A nanobody against an ABM domain protein from Devosia

The surface we are looking at belongs to an ABM domain-containing protein from Devosia. The nanobody covers a helix with acidic residues at one end and small alanines along its face, and reaches onto a second helix and nearby loops.

Target sequence: MILRQWSARIRTADEARYVAYIEETGAAHYAATDGNLGFQILTSAEADGISTITTLSWWTDLAAVKRFAGEDYQRAQYYPEDDAFLVERTEFVQHHLVRASAMGGVR

Starting nanobody: QVQLQESGGGLVQAGGSLRLSCAASGRIDSRYAMGWFRKAPGKEREFVAAIFLRSGRTYYADSVKGRFAFSRDNAKNTVYLQMNSLKPEDTAVYYCVAGPLIVFPTGYTDVRQYWGQGTQVTVSS

This is the structural model for those sequences.
Amino acid sequence: MILRQWSARIRTADEARYVAYIEETGAAHYAATDGNLGFQILTSAEADGISTITTLSWWTDLAAVKRFAGEDYQRAQYYPEDDAFLVERTEFVQHHLVRASAMGGVR
Amino acid sequence: QVQLQESGGGLVQAGGSLRLSCAASGRIDSRYAMGWFRKAPGKEREFVAAIFLRSGRTYYADSVKGRFAFSRDNAKNTVYLQMNSLKPEDTAVYYCVAGPLIVFPTGYTDVRQYWGQGTQVTVSS
Repeated sequence: MILRQWSARIRTADEARYVAYIEETGAAHYAATDGNLGFQILTSAEADGISTITTLSWWTDLAAVKRFAGEDYQRAQYYPEDDAFLVERTEFVQHHLVRASAMGGVR
Repeated sequence: QVQLQESGGGLVQAGGSLRLSCAASGRIDSRYAMGWFRKAPGKEREFVAAIFLRSGRTYYADSVKGRFAFSRDNAKNTVYLQMNSLKPEDTAVYYCVAGPLIVFPTGYTDVRQYWGQGTQVTVSS
């Protein structure tokens, strides 16, 4: 199981709008790709009206990641309106081999 | 499985109007878009328009901007495309499509997506 992690910085005032946009763009794409096991979208408010936004997606294997991201899978994927939210684009994403996991109920 | 059914195609004179409908026969992920591609003889299939089902945000090809407009019936999982000021070059088979936005405008195929059977639109001079 592979965790794909993307993070970037946005204005804190834009968190809800950008989360909704990601749900309709990148997250809908994750969910429609065979081998996706789920996702989370995370925000963390920082100083000066800036937030970090993170997408986490779980994949069965590297072949599943490549179905989503193509052969250049370490490069981040962007939609046209992402730039209206982003302080700057993140060029590369991280991939982690999941070595252990457990998760309780989430509301 | 979701099935898409188009209606509202037909023959119309240039400058006229038609309204296309696309109804889904099942649950569509609310994060999906629904929209239209068209295929004319001797041309590549091209993107026409899409609407996000949750937000209602719309996206139009430049060739139809200002002439075509979406509406939707939230109770019926149905989208409508009002096509005004029709031109002979709008003549094509129009396919309703539902899927994540990555399907639009390129027709990207490596994701779960749904396509209708197509409806003919013919615009006479």

Numbering runs sequentially along each chain, not by an antibody scheme. Every structure and effect here comes from computation, and none is confirmed by experiment. Each candidate is compared with the parent sequence, meaning the best design up to that point, and substitutions are always in the binder.

Candidate 1. We begin with A33P, at a CDR1 alanine that has no steady contact with the target. In the model, it appears to impair binding severely, and no reliable complex emerges. Contacts don't explain this, though proline may distort the backbone supporting the loop.

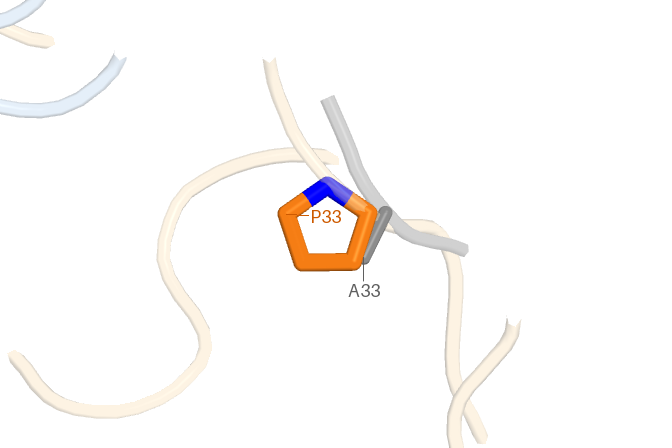
A33P is overlaid on the parent's pose, with no target residue near enough to draw; close-ups show old side chains gray, new ones orange and target residues blue. In every panel, a dashed line is a polar contact in that particular model; some don't hold up in repeat predictions, and the text doesn't count them.

Candidate 2. In Y32L/P105L, CDR1's Tyr32 grazes target Ala28 and Ala32, while CDR3's Pro105 has no steady partner. Following the pair, the complex shows impaired predicted binding. The binder's placement becomes uncertain, and we cannot say which substitution is responsible.

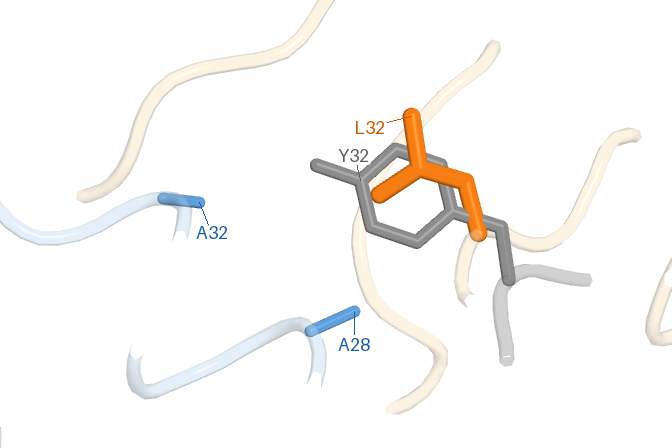
Y32L is shown beside target Ala28 and Ala32.

Candidate 3. Y108R/V111A changes two CDR3 residues: Tyr108 hydrogen-bonds to the backbone of target Arg67, and Val111 rests on target Ala32. Predicted affinity improves, and this becomes the parent sequence. Arg108 has no steady contact, and Ala111 only brushes target His29 and Ala32. Less bulk may let the loop settle, but the two effects are not separated here.

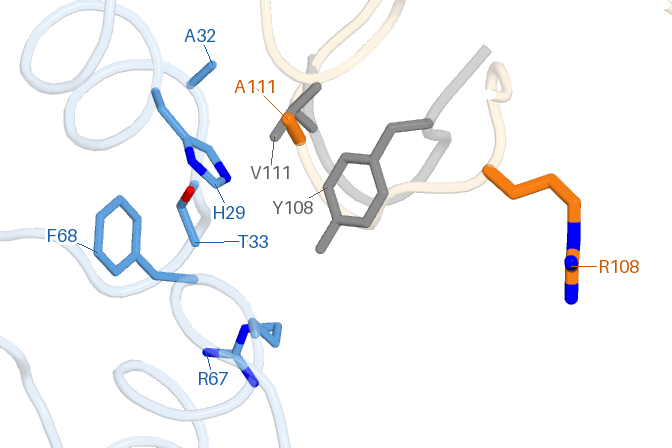
Y108R/V111A is shown with target His29, Ala32, Thr33, Arg67 and Phe68.

Candidate 4. Next is F52M, in CDR2, where the phenylalanine lies against target Glu24. It appears to enhance modeled binding, so we keep it. Methionine holds the same contact, while binder Arg54 now packs against Glu24 and binder Ile102 against target Tyr79. A flexible chain probably accommodates its neighbors better than a rigid ring does.

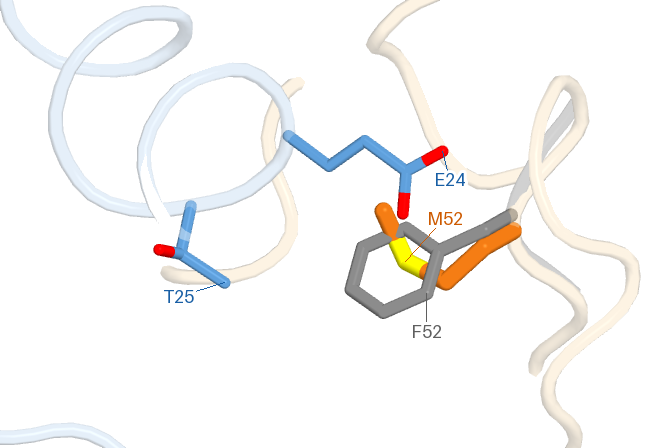
F52M is shown with target Glu24 and Thr25.

Candidate 5. R108W replaces the CDR3 arginine, which has no lasting hold on the target. Following this substitution, the complex shows much weaker predicted binding. No dependable pose is found. With no contact to lose, the cause is unclear; perhaps this version of the loop cannot seat so large a ring.

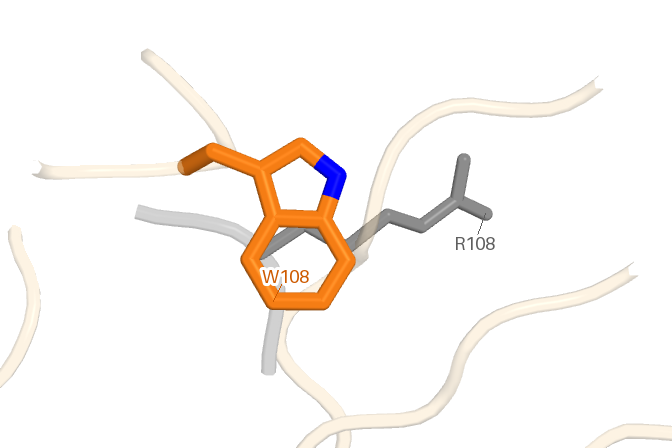
R108W is shown with no target residue near enough to draw.

Candidate 6. R31E/P100N alters CDR1's Arg31, which leans on target Glu23, and CDR3's Pro100, which sits on target Ala28, His29 and Ala32. Predicted affinity falls sharply, and the model cannot place the binder with confidence. Either could be to blame: glutamate puts like charges together, and asparagine replaces a compact nonpolar ring with a polar group.

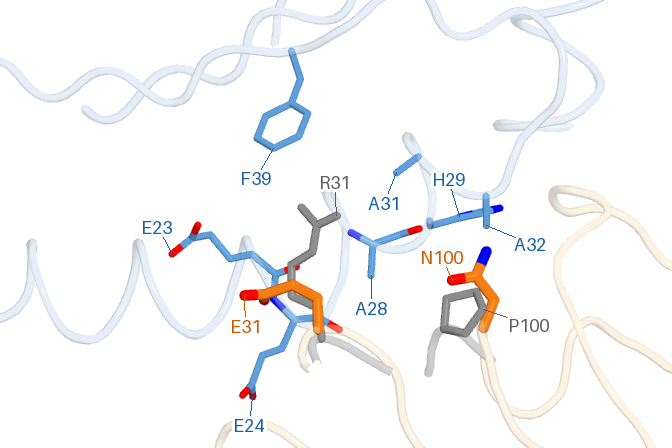
R31E/P100N is overlaid on the parent's pose, near target Glu23, Ala28, His29 and Ala32.

Candidate 7. A111V restores the original valine where alanine lightly touches target His29 and Ala32. It appears to impair modeled binding greatly. Valine only skims those residues and Thr33, although binder Arg108 gains a hydrogen bond to the target's Arg67 backbone. The contacts don't account for the loss, but it suggests that the smaller residue helped in candidate 3.

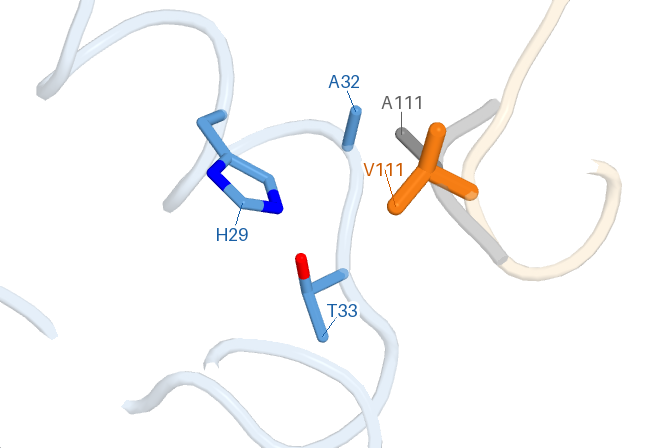
A111V is shown with target His29, Ala32 and Thr33.

Candidate 8. I102E/R112A takes us to two well-connected CDR3 residues. Ile102 packs against target His29 and Tyr79. Arg112 hydrogen-bonds to the backbone of target Ala31 and Ala32, packs on Ala32 and forms a salt bridge with Asp34. Following the pair, predicted binding is badly impaired, with no credible pose. Burying a charge between aromatic rings could be costly, as could removing the arginine's side chain.

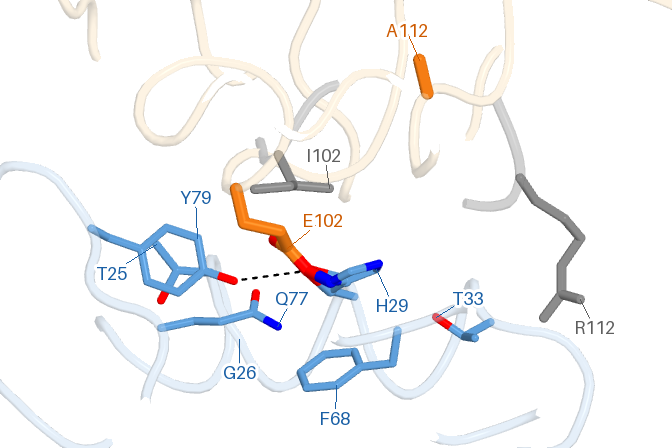
I102E/R112A is shown with target residues including His29, Thr33, Phe68 and Tyr79.

Candidate 9. In M52G/A111V, Met52 lies on target Glu24, and Ala111 just reaches target His29 and Ala32. Predicted affinity drops steeply, and the binder finds no settled position. The valine already does harm alone, so we learn little about glycine.

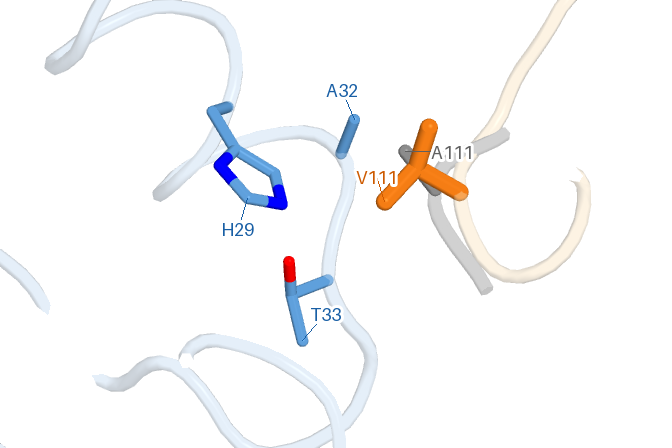
A111V is shown beside target His29, Ala32 and Thr33.

Candidate 10. P105L/R108W replaces two CDR3 residues, neither in steady contact with the target. Together they appear to enhance modeled binding, and both are carried forward. Leu105 packs against target Tyr79 and Pro80. Trp108 lies against target His29, Phe68, Ala69 and Gly70, and hydrogen-bonds to the Arg67 backbone. Recall that this tryptophan fares badly alone. Replacing the proline may free the loop to seat both hydrophobic side chains.

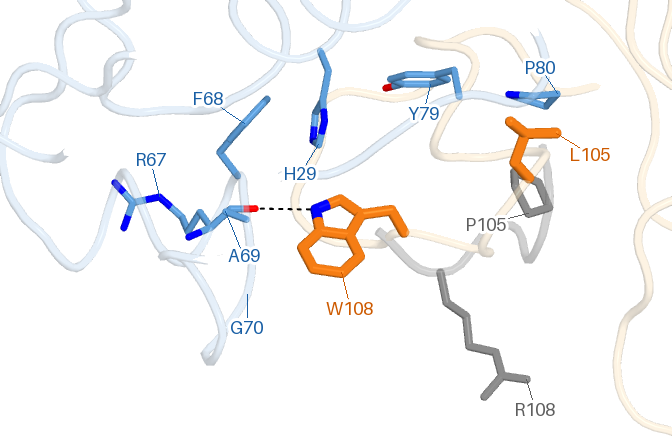
P105L/R108W is shown with target His29, Arg67, Phe68, Ala69, Gly70, Tyr79 and Pro80.

Candidate 11. Y59N is in CDR2, where the parent's tyrosine packs against target Glu81 and hydrogen-bonds to it. Following the substitution, the complex shows far poorer predicted binding. Asparagine makes no steady contact, and binder Trp108 loses its packing on target His29 and Ala69. The tyrosine's reach and ring seem to steady the wider interface.

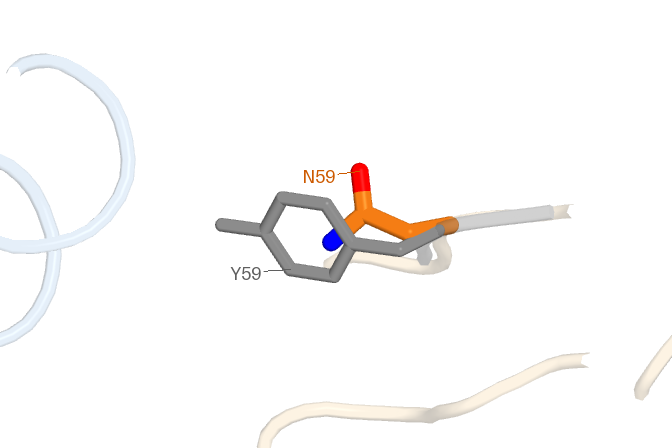
Y59N is shown with the parent overlaid on the new pose and no target residue near enough to draw.

Candidate 12. Y59R/L101T changes that same tyrosine, bonded to target Glu81, along with CDR3's Leu101, which rests on target Tyr79. Predicted affinity is much worse. Arg59 merely grazes target Pro80. Thr101 touches target Thr25 and Tyr79 and bonds to the Glu24 backbone, but binder Trp108 loses its hold on target His29, Ala69 and Arg67. Losing the tyrosine may again be the problem, though threonine could contribute.

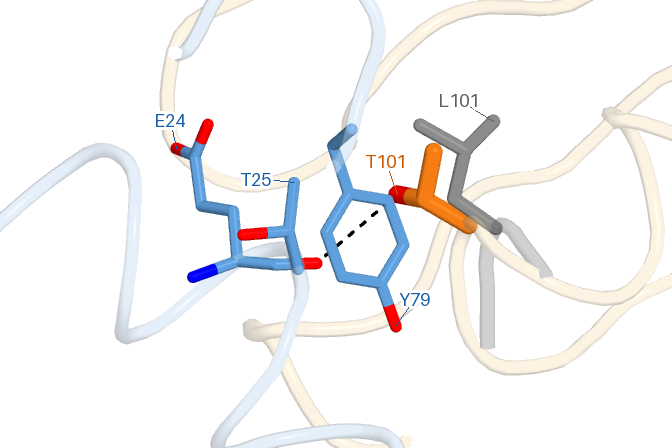
L101T is shown with target Glu24, Thr25 and Tyr79.

Candidate 13. In R31K/R112W, Arg31 meets target Glu23, and Arg112 grips target Ala31, Ala32 and Asp34. The pair appears to impair modeled binding heavily, leaving no trustworthy pose. Lysine keeps the charge but lacks arginine's flat guanidinium group, and tryptophan cannot form a salt bridge. Either might matter.

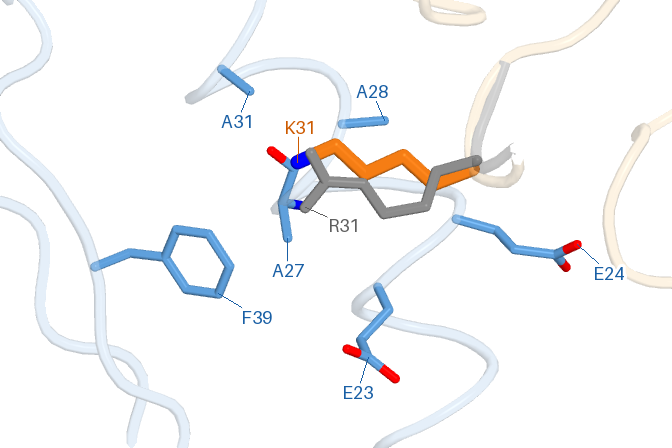
R31K is overlaid on the parent's pose, near target Glu23, Glu24 and Phe39.

Candidate 14. R31H/Y32W changes CDR1 neighbors that pack against target Glu23 and Ala28, respectively. Following these substitutions, predicted binding is far weaker, and the complex is unresolved. Histidine may be too short, or tryptophan too bulky against the helix.

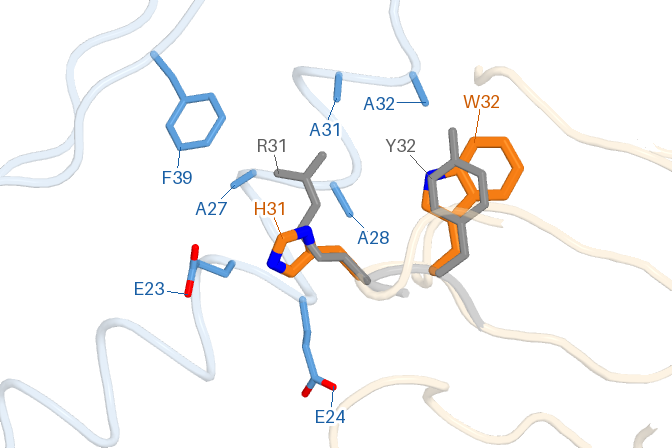
R31H/Y32W is overlaid on the parent's pose, near target Glu23, Ala28 and Ala32.

Candidate 15. R31S changes only the arginine beside target Glu23. Predicted affinity declines sharply, with no convincing pose. This isolates the position, and suggests that arginine's length and charge suit the acidic end of the helix. Its loss could also explain candidates 6, 13 and 14.

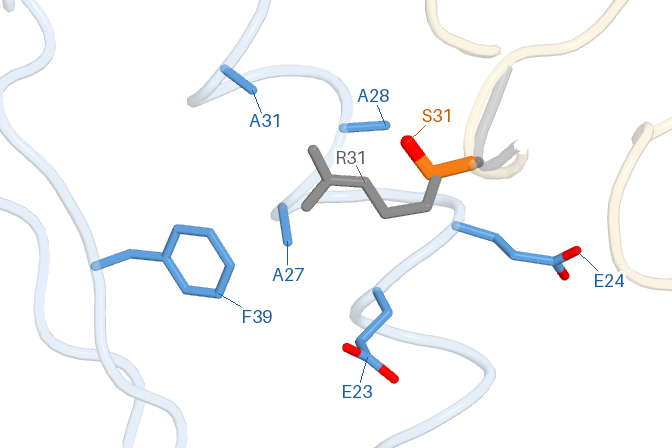
R31S is overlaid on the parent's pose, near target Glu23, Glu24 and Phe39.

Candidate 16. I102V/R112Y revisits the isoleucine on target His29 and Tyr79, and the arginine on target Ala31, Ala32 and Asp34. It appears to leave modeled binding about the same, so the parent sequence stays. Valine keeps both contacts. Tyr112 retains the backbone bond to Ala32, packs on Ala32 and Asp34, and hydrogen-bonds to Asp34, while binder Tyr59 gains contact with target Pro80. In this pairing, the salt bridge seems replaceable.

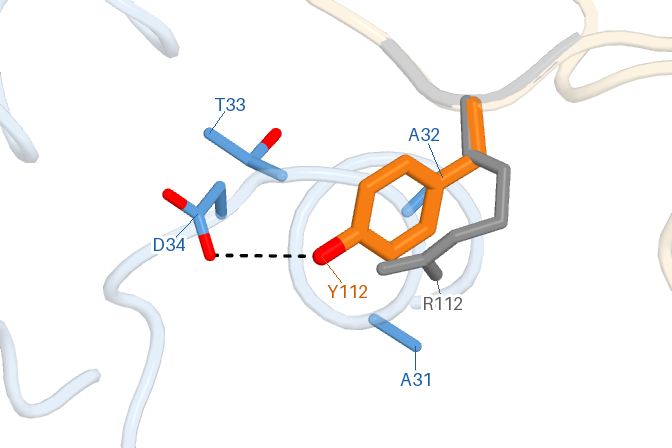
R112Y is shown with target Ala31, Ala32, Thr33 and Asp34.

Candidate 17. D110N alters a CDR3 aspartate lying against target Arg67. Following the substitution, the complex shows improved predicted binding, and we adopt it. Asparagine keeps that contact, so packing doesn't explain the gain. The aspartate shows no salt bridge, and a neutral amide may be cheaper to bury.

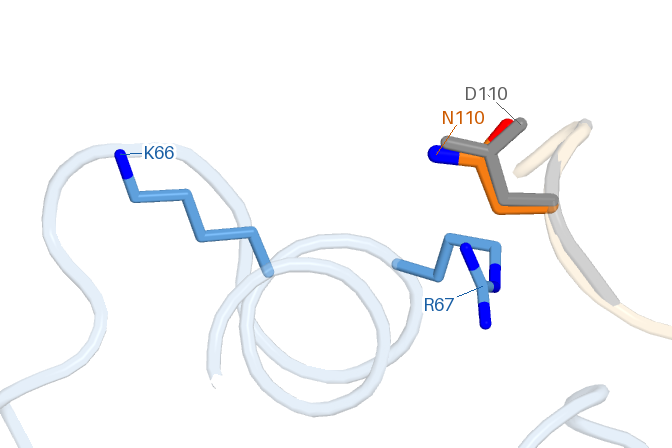
D110N is shown with target Lys66 and Arg67.

Candidate 18. In L101W/A111K, Leu101 packs against target Tyr79, and Ala111 brushes target His29 and Ala32. Predicted affinity worsens greatly. Trp101 still meets Tyr79, and Lys111 hardly reaches target Asp34. Binder Trp108 leaves target Phe68, Ala69 and Gly70 for Ala32 and Thr33, so added bulk at either position probably displaces it.

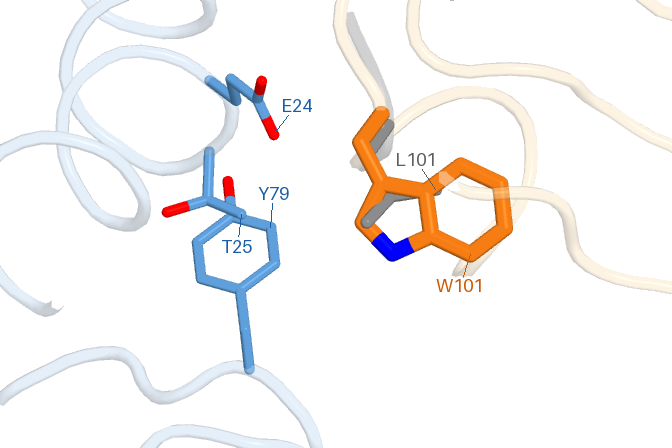
L101W is shown with target Glu24, Thr25 and Tyr79.

The best design overall is candidate 17, which carries F52M/P105L/Y108W/D110N/V111A relative to the start. It is predicted to bind far better than the starting nanobody, with a confidently modeled interface.

Final nanobody: QVQLQESGGGLVQAGGSLRLSCAASGRIDSRYAMGWFRKAPGKEREFVAAIMLRSGRTYYADSVKGRFAFSRDNAKNTVYLQMNSLKPEDTAVYYCVAGPLIVFLTGWTNARQYWGQGTQVTVSS

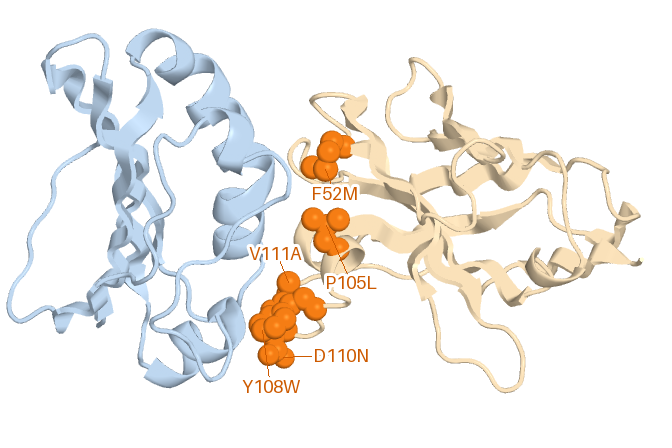
The final complex shows the target in pale blue, the binder in pale orange and side chains that differ from the start as orange spheres.

So what does this target want? Along its acidic residues, the predictions favor binder Arg31 against Glu23, a flexible Met52 against Glu24, and Tyr59 reaching Glu81. Binder Ser55 and Arg57 add polar contacts with Glu24, though neither is varied here.

In the center, they favor nonpolar CDR3 side chains: Pro100 on the target's helix, and Leu101, Ile102 and Leu105 around target Tyr79. Binder Trp108 fits between target His29 and Phe68, but is favored only together with Leu105. Beside it, the models prefer a neutral Asn110 and a small Ala111. Binder position 112 bonds to target Asp34 through arginine, or through tyrosine when paired with Val102.

The predictions argue against replacing binder Arg31 or Tyr59, putting proline at 33 or enlarging 111. Polar residues at 100 to 102 also look risky, although that evidence comes only from paired substitutions.